Questions on a Designed Binder for a DUF2190 Family Protein

The target is a DUF2190 family protein from a Flavobacteriales bacterium.

Target sequence: MTANSGDNLRIHGLTAAADLSGKQYHAVALNTTGQVKVGAKTAANIGILQNDPVANEAASVVAAGMTKAYAGGDIPRGSWVTSNSTGQCVVSTTANASMIGRAVTVGASGKLFEVFVALTNY

Starting binder, the first baseline: MIYSKEQFEAFKILGQQGKTNPQVRRSAIRLIRFLEKTEKSFGSSSAMRKYRDQLRKAADILKRKLQ

In silico complex, binder last:
Amino acid sequence: MTANSGDNLRIHGLTAAADLSGKQYHAVALNTTGQVKVGAKTAANIGILQNDPVANEAASVVAAGMTKAYAGGDIPRGSWVTSNSTGQCVVSTTANASMIGRAVTVGASGKLFEVFVALTNY
Amino acid sequence: MIYSKEQFEAFKILGQQGKTNPQVRRSAIRLIRFLEKTEKSFGSSSAMRKYRDQLRKAADILKRKLQ
């Protein structure tokens, strides 16, 4: 199942583990106490952050469906993406990497693109 | 398609938060429905069984933690 652009599943009620004020549209993960932190290839990635919370403020995360996201490099349309250490989406072909989803549009380093969030490996 | 150990851990953590936080609980219930709907969309073919099993496992983790 896929959602179209503008249809997504947001998780409400989570809070930021640290200052995420520059991390809108970056990939995020959950830490062991259930707060939101910057994502990583091997972290418990949960989706794409929709706002810019400071520590302990509400964090809104798209966990499924379409969202804008920041790219950390060149991303061909249709590629599977994971998070680099700063929460930007990057191409990964490694099985068992903690994937965010698939590129719907072409990504370029430091620019927004569209990703379909599906918390699955290819 | 295979969820990593870290991604299954994310589902466990989310479910734990949903036990005591009503907003997280509502979101987790929607996520369960999404996972179950996605599982059904793969049909019953043996070629898709691995994907269906992973989606079911994720949904089951959330359900158990919310109880």

Every structure and every outcome here is computed, not measured, so real experiments may show different effects on binding.

1. Q: Can I order E6D + I13V + F34Y without worrying about losing binding? In the baseline, binder E6 rests against target A43, I13 against target L30, and F34 against target A64.

A: No, predicted binding likely drops, by a plain margin, and the baseline stays. D6 only grazes target A44, while V13 keeps L30 and Y34 keeps A64 and adds target L9. Elsewhere, binder Q7 loses its side-chain H-bond to the backbone of target M99. Aspartate is shorter than glutamate, which may explain the weaker touch at position 6, but the three swaps come together and none can be blamed alone.

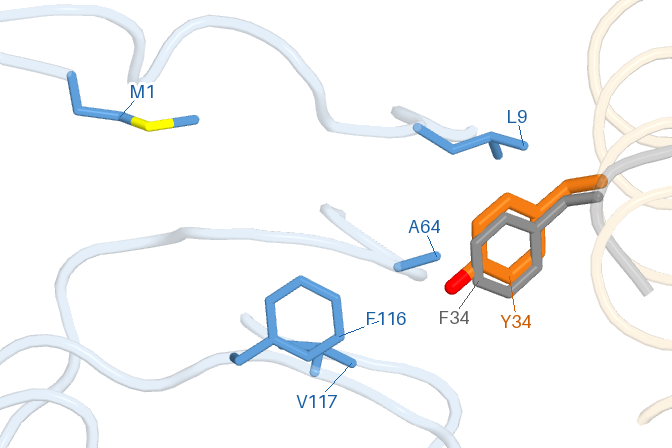
Close-up of F34Y, with the old side chain in gray, the new one in orange and target residues, including L9, A64 and F116, in blue. Here and below, any dashes link polar atoms that lie close in one sampled model; the description keeps to bonds found in a majority of the models.

2. Q: I'm curious, and would appreciate your insight, about whether L14V + N21R + F34L is predicted to leave the target bound more firmly than the baseline does. Binder L14 packs against target I11, N21 uses its side chain to H-bond the backbone of target G13, and F34 sits on target A64.

A: No, much less firmly, by prediction, and the baseline stays. The model finds no reliable pose for this variant, so there are no new contacts to read. Two greasy side chains become smaller and a neutral one becomes large and charged; any of these changes could plausibly hurt, and the trial doesn't separate them.

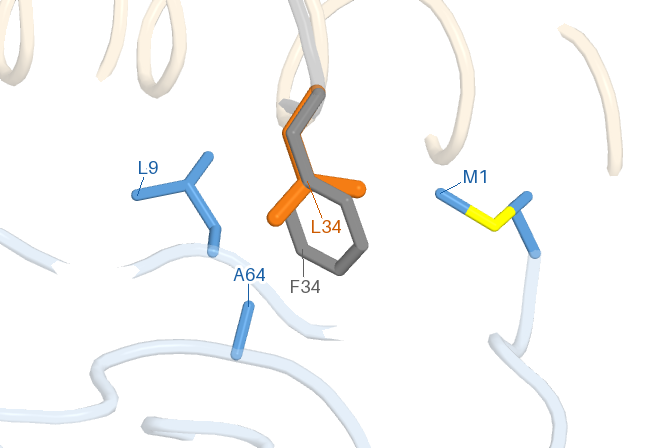
Close-up of F34L, the variant laid onto the earlier design's pose, with target M1, L9 and A64 drawn.

3. Q: Would you kindly tell me whether the Y3N + A10F + L14V variant is a gain or a loss for binding, in your view? Binder Y3 packs on target L119 and T120 and H-bonds the backbone of L119 through its side chain. A10 lies against target A44, and L14 against target I11.

A: Seemingly a large loss, as predicted, so the baseline is unchanged. Again the model commits to no trustworthy pose. Phenylalanine is far bulkier than alanine, so crowding near A44 is one plausible cause, though the other two swaps may share the blame.

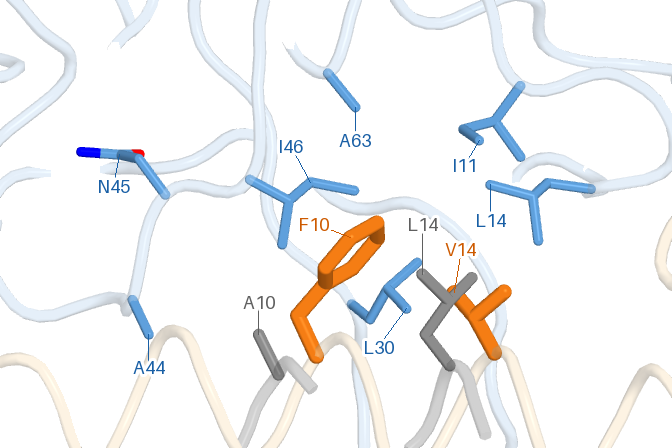
Close-up of A10F and L14V, with target I11, L30, A44 and I46 among the residues drawn.

4. Q: Would you expect E6D + L14I + S41D to help this binder engage the target? Binder E6 rests on target A43, L14 packs on target I11, and S41 just brushes target M1.

A: No, it should hinder engagement badly, by prediction, and the baseline holds. No dependable pose emerges, so contacts can't explain the result. Isoleucine is as greasy as leucine but differently shaped, so shape may matter at position 14. The two aspartates came along too, and the cause stays open.

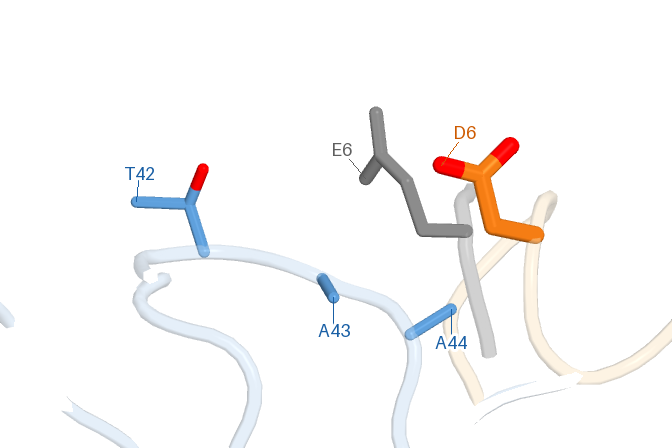
Close-up of E6D, with target T42, A43 and A44 drawn.

5. Q: If Y3P + R30E + Q54S were made, would you call the result a stronger or weaker binder? Binder Y3 packs on target L119 and T120 and H-bonds the backbone of L119; R30 packs on target L9; Q54 has no steady contact with the target.

A: Stronger, by a plain margin in the prediction, and all three swaps enter the baseline. P3 gives up the tyrosine's contacts and merely grazes target N121. E30 stays on L9. S54 now packs on T120, and its side chain H-bonds the backbone of N121. Nearby, A10 gains target I46 and Y51 gains target Y122. A small polar serine seems to suit this spot, but the trial can't credit it alone.

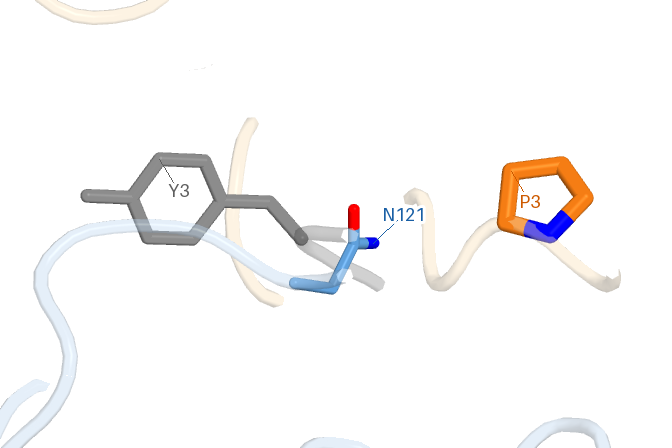
Close-up of Y3P, the old binder laid onto the new pose, with target N121 drawn.

6. Q: For my report I need a short answer, if you would be so kind: what is the expected effect of E9A + L31A + F42Y on binding? Binder L31 packs on target L9, while E9 and F42 make no steady contact.

A: Expected to diminish binding, plainly, so the baseline remains. A9 only brushes target A44, Y42 still touches nothing steadily, and A31 loses its hold on L9. S54 also stops packing on target T120. Alanine's smaller side chain probably accounts for the contact lost at position 31, though not necessarily for the whole drop.

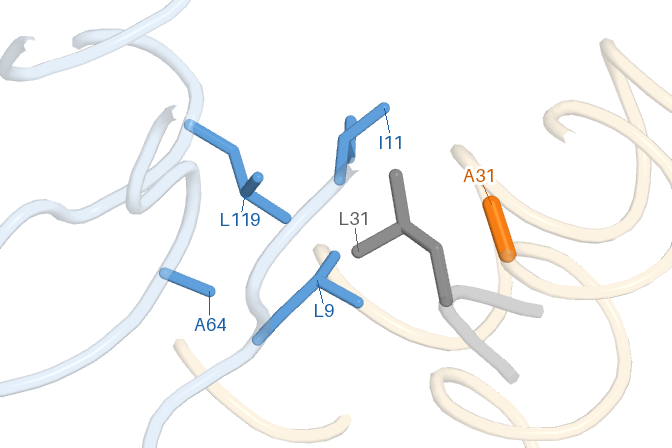
Close-up of L31A, with target L9, I11, A64 and L119 drawn.

7. Q: Can I order P3K + L31V + L55S without worrying about losing binding? Binder P3 grazes target N121, L31 packs on target L9, and L55 lightly touches target T120.

A: No, predicted binding likely drops a long way, and the baseline stands. K3 brushes target N96 instead, V31 makes only faint contact with L9, I11 and A63 of the target, and S55 has no steady contact. F34 gains target F116, but Y51 loses target Y122 and E6 loses target T42. Two leucines become smaller, and one of them polar, which may weaken greasy packing; the share of each swap is unknown.

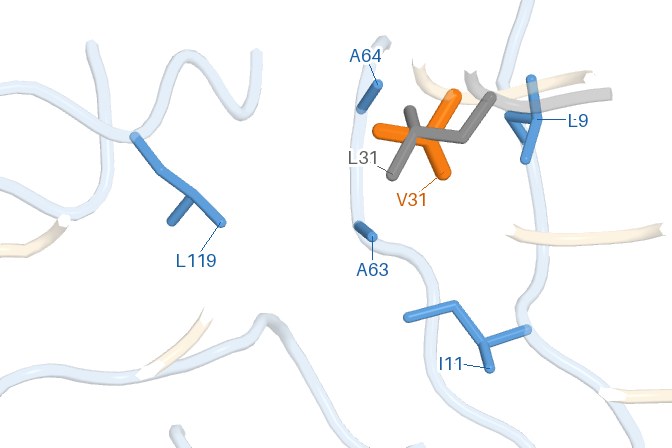
Close-up of L31V, with target L9, I11, A63, A64 and L119 drawn.

8. Q: I'm curious whether A10W + Q17A + N21H is expected to leave the target bound more firmly than the baseline does, and would appreciate your insight. Binder A10 packs on target A44 and I46. Q17 packs on target G34 and H-bonds the backbone of T33, and N21 H-bonds the backbone of G13, both through their side chains.

A: No, far less firmly, by prediction, and nothing is carried forward. The model offers no pose worth reading. Tryptophan is much larger than alanine, so it may not fit where A10 sits, but the changes at Q17 and N21 could matter just as much.

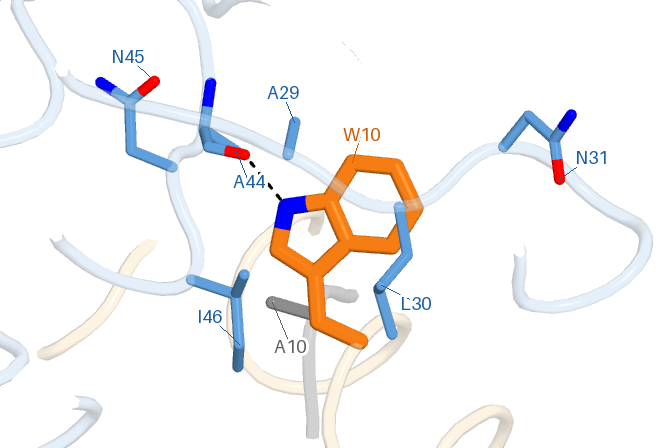
Close-up of A10W, with target L30, A44 and I46 among the residues drawn.

9. Q: Would you kindly tell me whether the T20S + L35F + A58Y variant is a gain or a loss for binding, in your view? Binder T20 and L35 have no steady target contact, and A58 only grazes target T120.

A: Seemingly a gain, a plain one in the prediction, and all three swaps join the baseline. Y58 packs on target L119 and its side chain H-bonds that residue's backbone. F35 grazes target A64, and S20 still touches nothing steadily. The pose shifts: Q7 trades its H-bond to the backbone of M99 for one to the backbone of T120, and F11 gains target I46. Tyrosine offers both a ring and a polar group, a likely fit for L119, though the trial doesn't isolate it.

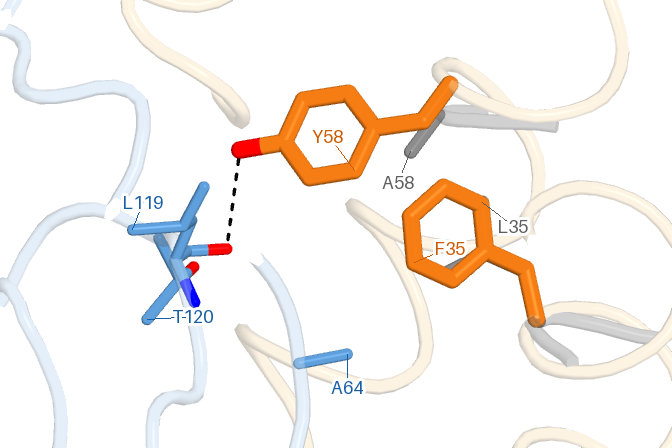
Close-up of L35F and A58Y, with target A64, L119 and T120 drawn.

10. Q: Would you expect V24L + L31A to help this binder engage the target? Binder V24 packs on target G13 and L14 and shares a backbone-to-backbone H-bond with target H12; L31 packs on target L9 and I11.

A: Yes, it should help, plainly, by prediction, and both swaps enter the baseline. L24 keeps G13 and L14, though the H-bond with H12 is no longer seen. A31 keeps L9 but drops I11. F34 gains target N8, F35 gains L9, and S4 gains an H-bond to target S98, while I13 loses target L30 and Q17 loses its H-bond to the backbone of T33. The smaller alanine may leave more room for neighboring rings. L31A also appears in a variant that ranks lower, so its effect seems to depend on its company.

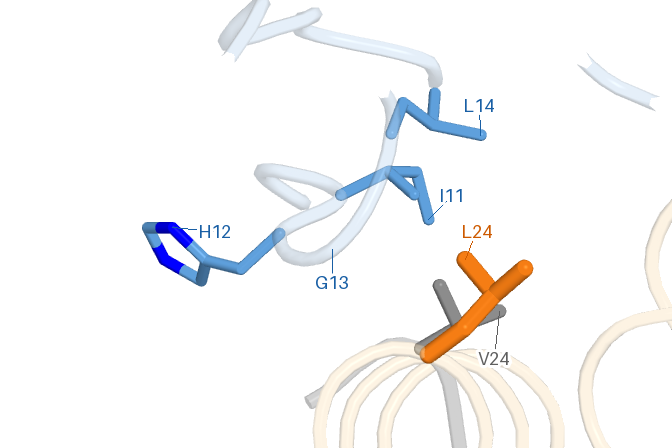
Close-up of V24L, with target I11, H12, G13 and L14 drawn.

11. Q: If F11L + L14V + F34M were made, would you call the result a stronger or weaker binder? Binder F11 packs on target I46 and L119, L14 lightly touches I11, L14 and L30 of the target, and F34 packs on target N8, L9 and A64.

A: Much weaker, by prediction, and the baseline stays. No credible pose appears. The variant gives up two aromatic rings and trims a third greasy side chain, so lost packing is a reasonable guess, with no way to say which loss weighs most.

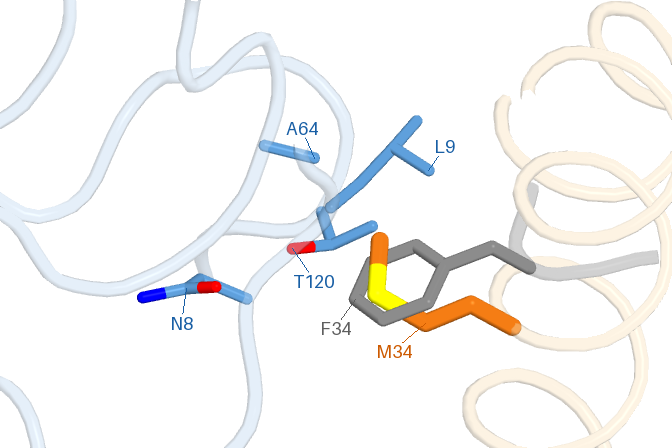
Close-up of F34M, with target N8, L9, A64 and T120 drawn.

12. Q: For my report I need a short answer, if you would be so kind: what is the expected effect of I2N + Q23E on binding? Binder I2 grazes target T120 and N121, and Q23 packs on target G13.

A: Expected to diminish binding greatly, so the baseline is kept. Yet N2 still brushes N121, and E23 holds G13 and adds target H12. What goes missing is the H-bond from M1's backbone to N121, and Q7 moves its H-bond from the backbone of T120 to that of M99. The new polar group at position 2 or the new charge at 23 may be unwelcome, but the contacts don't explain so large a drop.

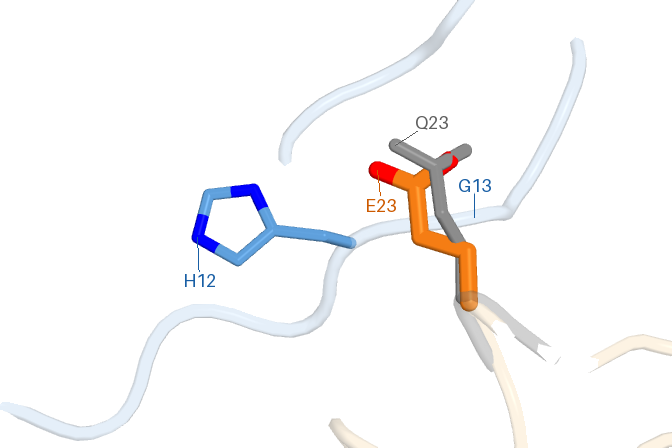
Close-up of Q23E, with target H12 and G13 drawn.

13. Q: Can I order Q17L + L24V + F34M without worrying about losing binding? Binder Q17 packs on target T33, L24 on target G13 and L14, and F34 on target N8, L9 and A64.

A: No, predicted binding likely drops sharply, and the baseline stands. L17 packs on target G34 instead, V24 keeps G13 but loses L14, and M34 keeps all three of its neighbors. M1 loses its backbone H-bond to target N121, F42 loses target F116, and S54 loses target T120. Valine is smaller than leucine, which may explain the contact lost at position 24; the rest of the drop has no clear single source.

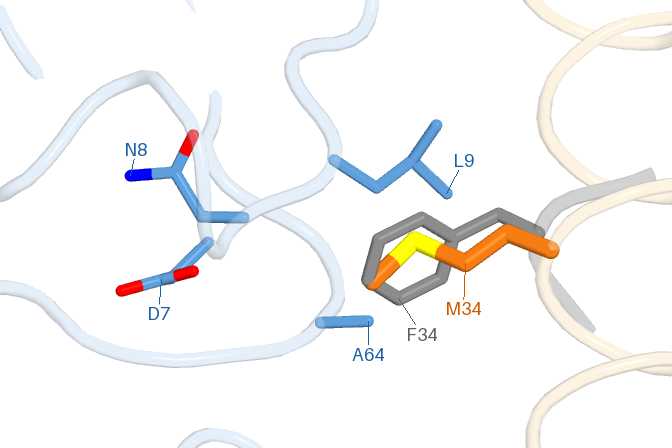
Close-up of F34M, with target D7, N8, L9 and A64 drawn.

14. Q: I would appreciate your insight on whether S4R + F34Q + Y58R is predicted to leave the target bound more firmly than the baseline does. Binder S4 H-bonds target S98, F34 packs on target N8, L9 and A64, and Y58 packs on target L119 and H-bonds its backbone.

A: No, far less firmly, by prediction, and the baseline is untouched. R4 finds no steady contact, and Q34 keeps only L9. R58 still packs on L119, and its side chain H-bonds the backbones of target A63 and A118, so new H-bonds alone don't rescue the variant. The pose shifts, and M1 loses its H-bond to target N121. Polar glutamine is probably a poorer partner than phenylalanine for L9 and A64, though three swaps act at once.

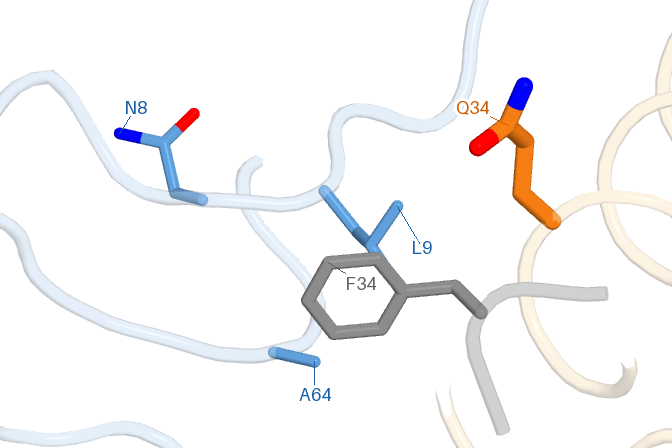
Close-up of F34Q, with target N8, L9 and A64 drawn.

15. Q: Would you kindly tell me whether the I2N + Y51N + Y58A variant is a gain or a loss for binding, in your view? Binder I2 grazes target T120 and N121, Y51 packs on target A118, L119 and T120, and Y58 packs on L119 and H-bonds its backbone.

A: Seemingly a heavy loss, by prediction, and the baseline stays. N51 keeps only T120, A58 just grazes L119, and N2 brushes target M99. The pose shifts, and S4 loses its H-bond to target S98. Removing two tyrosine rings likely strips packing around L119, but the share of each is unresolved.

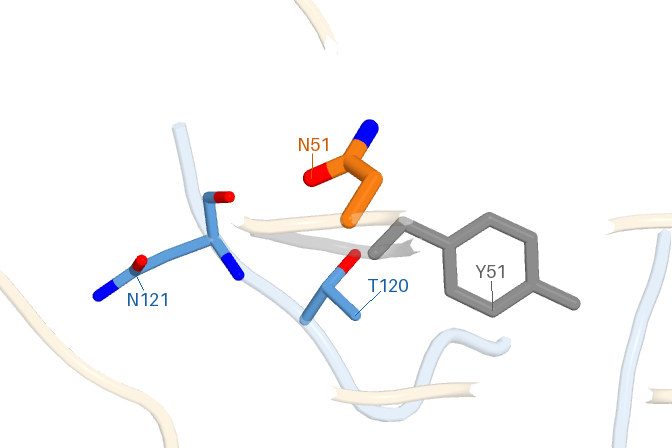
Close-up of Y51N, the old binder laid onto the new pose, with target T120 and N121 drawn.

16. Q: Would you expect L24K + E30D + Y51V to help this binder engage the target? Binder L24 packs on target G13 and L14, E30 on target L9, and Y51 on target A118, L119 and T120.

A: No, it should hinder engagement severely, by prediction, and the baseline holds. K24 keeps G13 but not L14, D30 only grazes L9, and V51 packs on target W80 and A118, leaving L119 and T120. N21 also loses its H-bond to the backbone of G13. A charged lysine is probably a poor replacement for leucine beside L14, but the other two swaps weaken or move contacts as well.

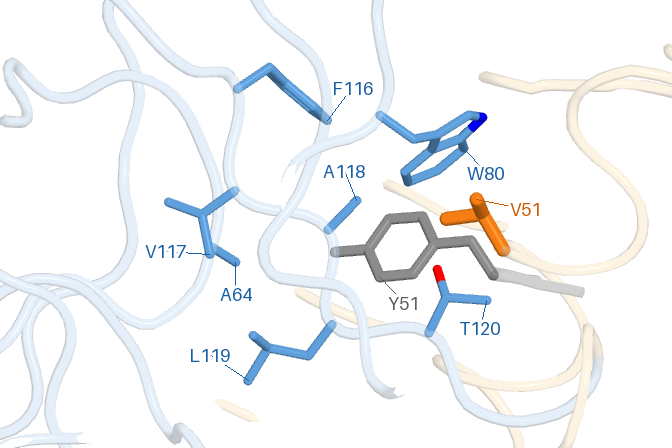
Close-up of Y51V, with target W80, A118, L119 and T120 among the residues drawn.

17. Q: If E6I + A31K + K37H were made, would you call the result a stronger or weaker binder? Binder E6 grazes target A44, A31 packs on target L9, and K37 packs on target T2.

A: Much weaker, by prediction, so the baseline is unchanged. The model gives no pose it can stand behind. A31K puts a long, charged side chain where a small one meets L9, which may be costly, but the variant can't single it out.

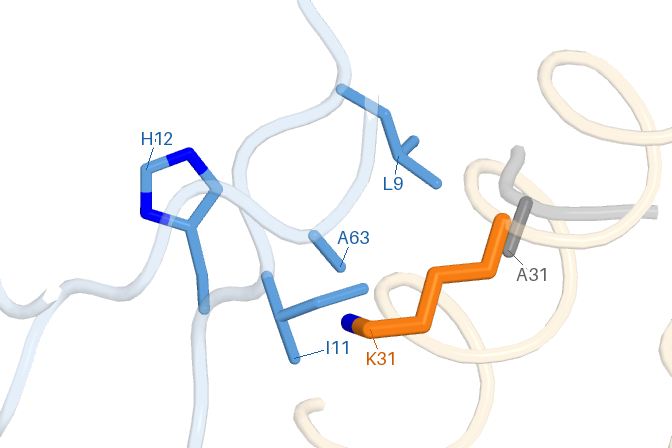
Close-up of A31K, the variant laid onto the earlier design's pose, with target L9, I11, H12 and A63 drawn.

18. Q: For my report I need a short answer, if you would be so kind: what is the expected effect of Q23E + Y51D on binding? Binder Q23 packs on target G13, and Y51 on target A118, L119 and T120.

A: Expected to diminish binding greatly, and the baseline stays. E23 keeps G13, but D51 has no steady contact. The pose shifts: P3 gains target L119, while M1 and S4 lose their H-bonds to target N121 and S98. Aspartate is small, charged and ringless, so it likely can't replace tyrosine's packing, though Q23E may contribute.

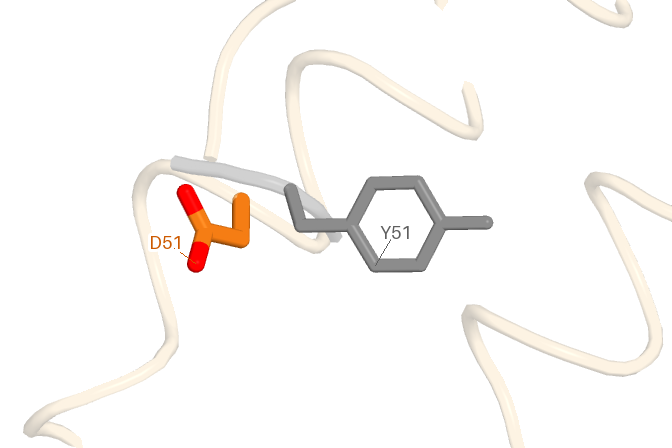
Close-up of Y51D, the old binder laid onto the new pose, with no target residue near enough to be drawn.

The overall best is the variant that adds V24L + L31A, which also carries Y3P, T20S, R30E, L35F, Q54S and A58Y. Its predicted gain over the starting binder is large.

Final binder: MIPSKEQFEAFKILGQQGKSNPQLRRSAIEAIRFFEKTEKSFGSSSAMRKYRDSLRKYADILKRKLQ

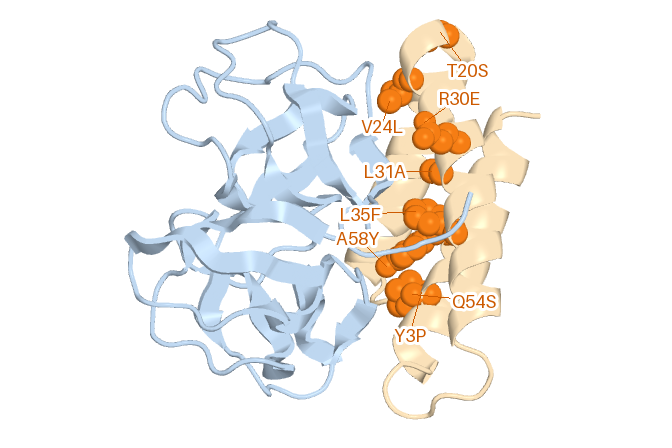
The whole final complex, with the target in pale blue, the binder in pale orange, and side chains that differ from the start as orange spheres.

What does this target want from a binder? The predictions favor greasy and aromatic side chains at a few positions, with small or polar ones between them. F34 faces target N8, L9 and A64, and every replacement tried there, whether tyrosine, leucine, methionine or glutamine, sits in a variant that ranks lower. Y51 and Y58 cover target L119 and its neighbors; variants that lose either ring are predicted to fare much worse. Leucine is favored at 24, against target G13 and L14, and at 14, where valine and isoleucine appear only in lower-ranked variants.

Small side chains look better at 10 and 31, though L31A ranks both ways depending on its partners. S54 and S4 suit the polar edge near target T120 and S98, and N21 holds the backbone of G13. The predictions advise against bulk at 10, charge at 24 or 31, and polar or charged swaps at 51. Caution also fits E6, I2 and Q23, where every swap tried ranks lower even when local contacts survive. Because swaps always arrive together, these are leanings for each position, not proofs.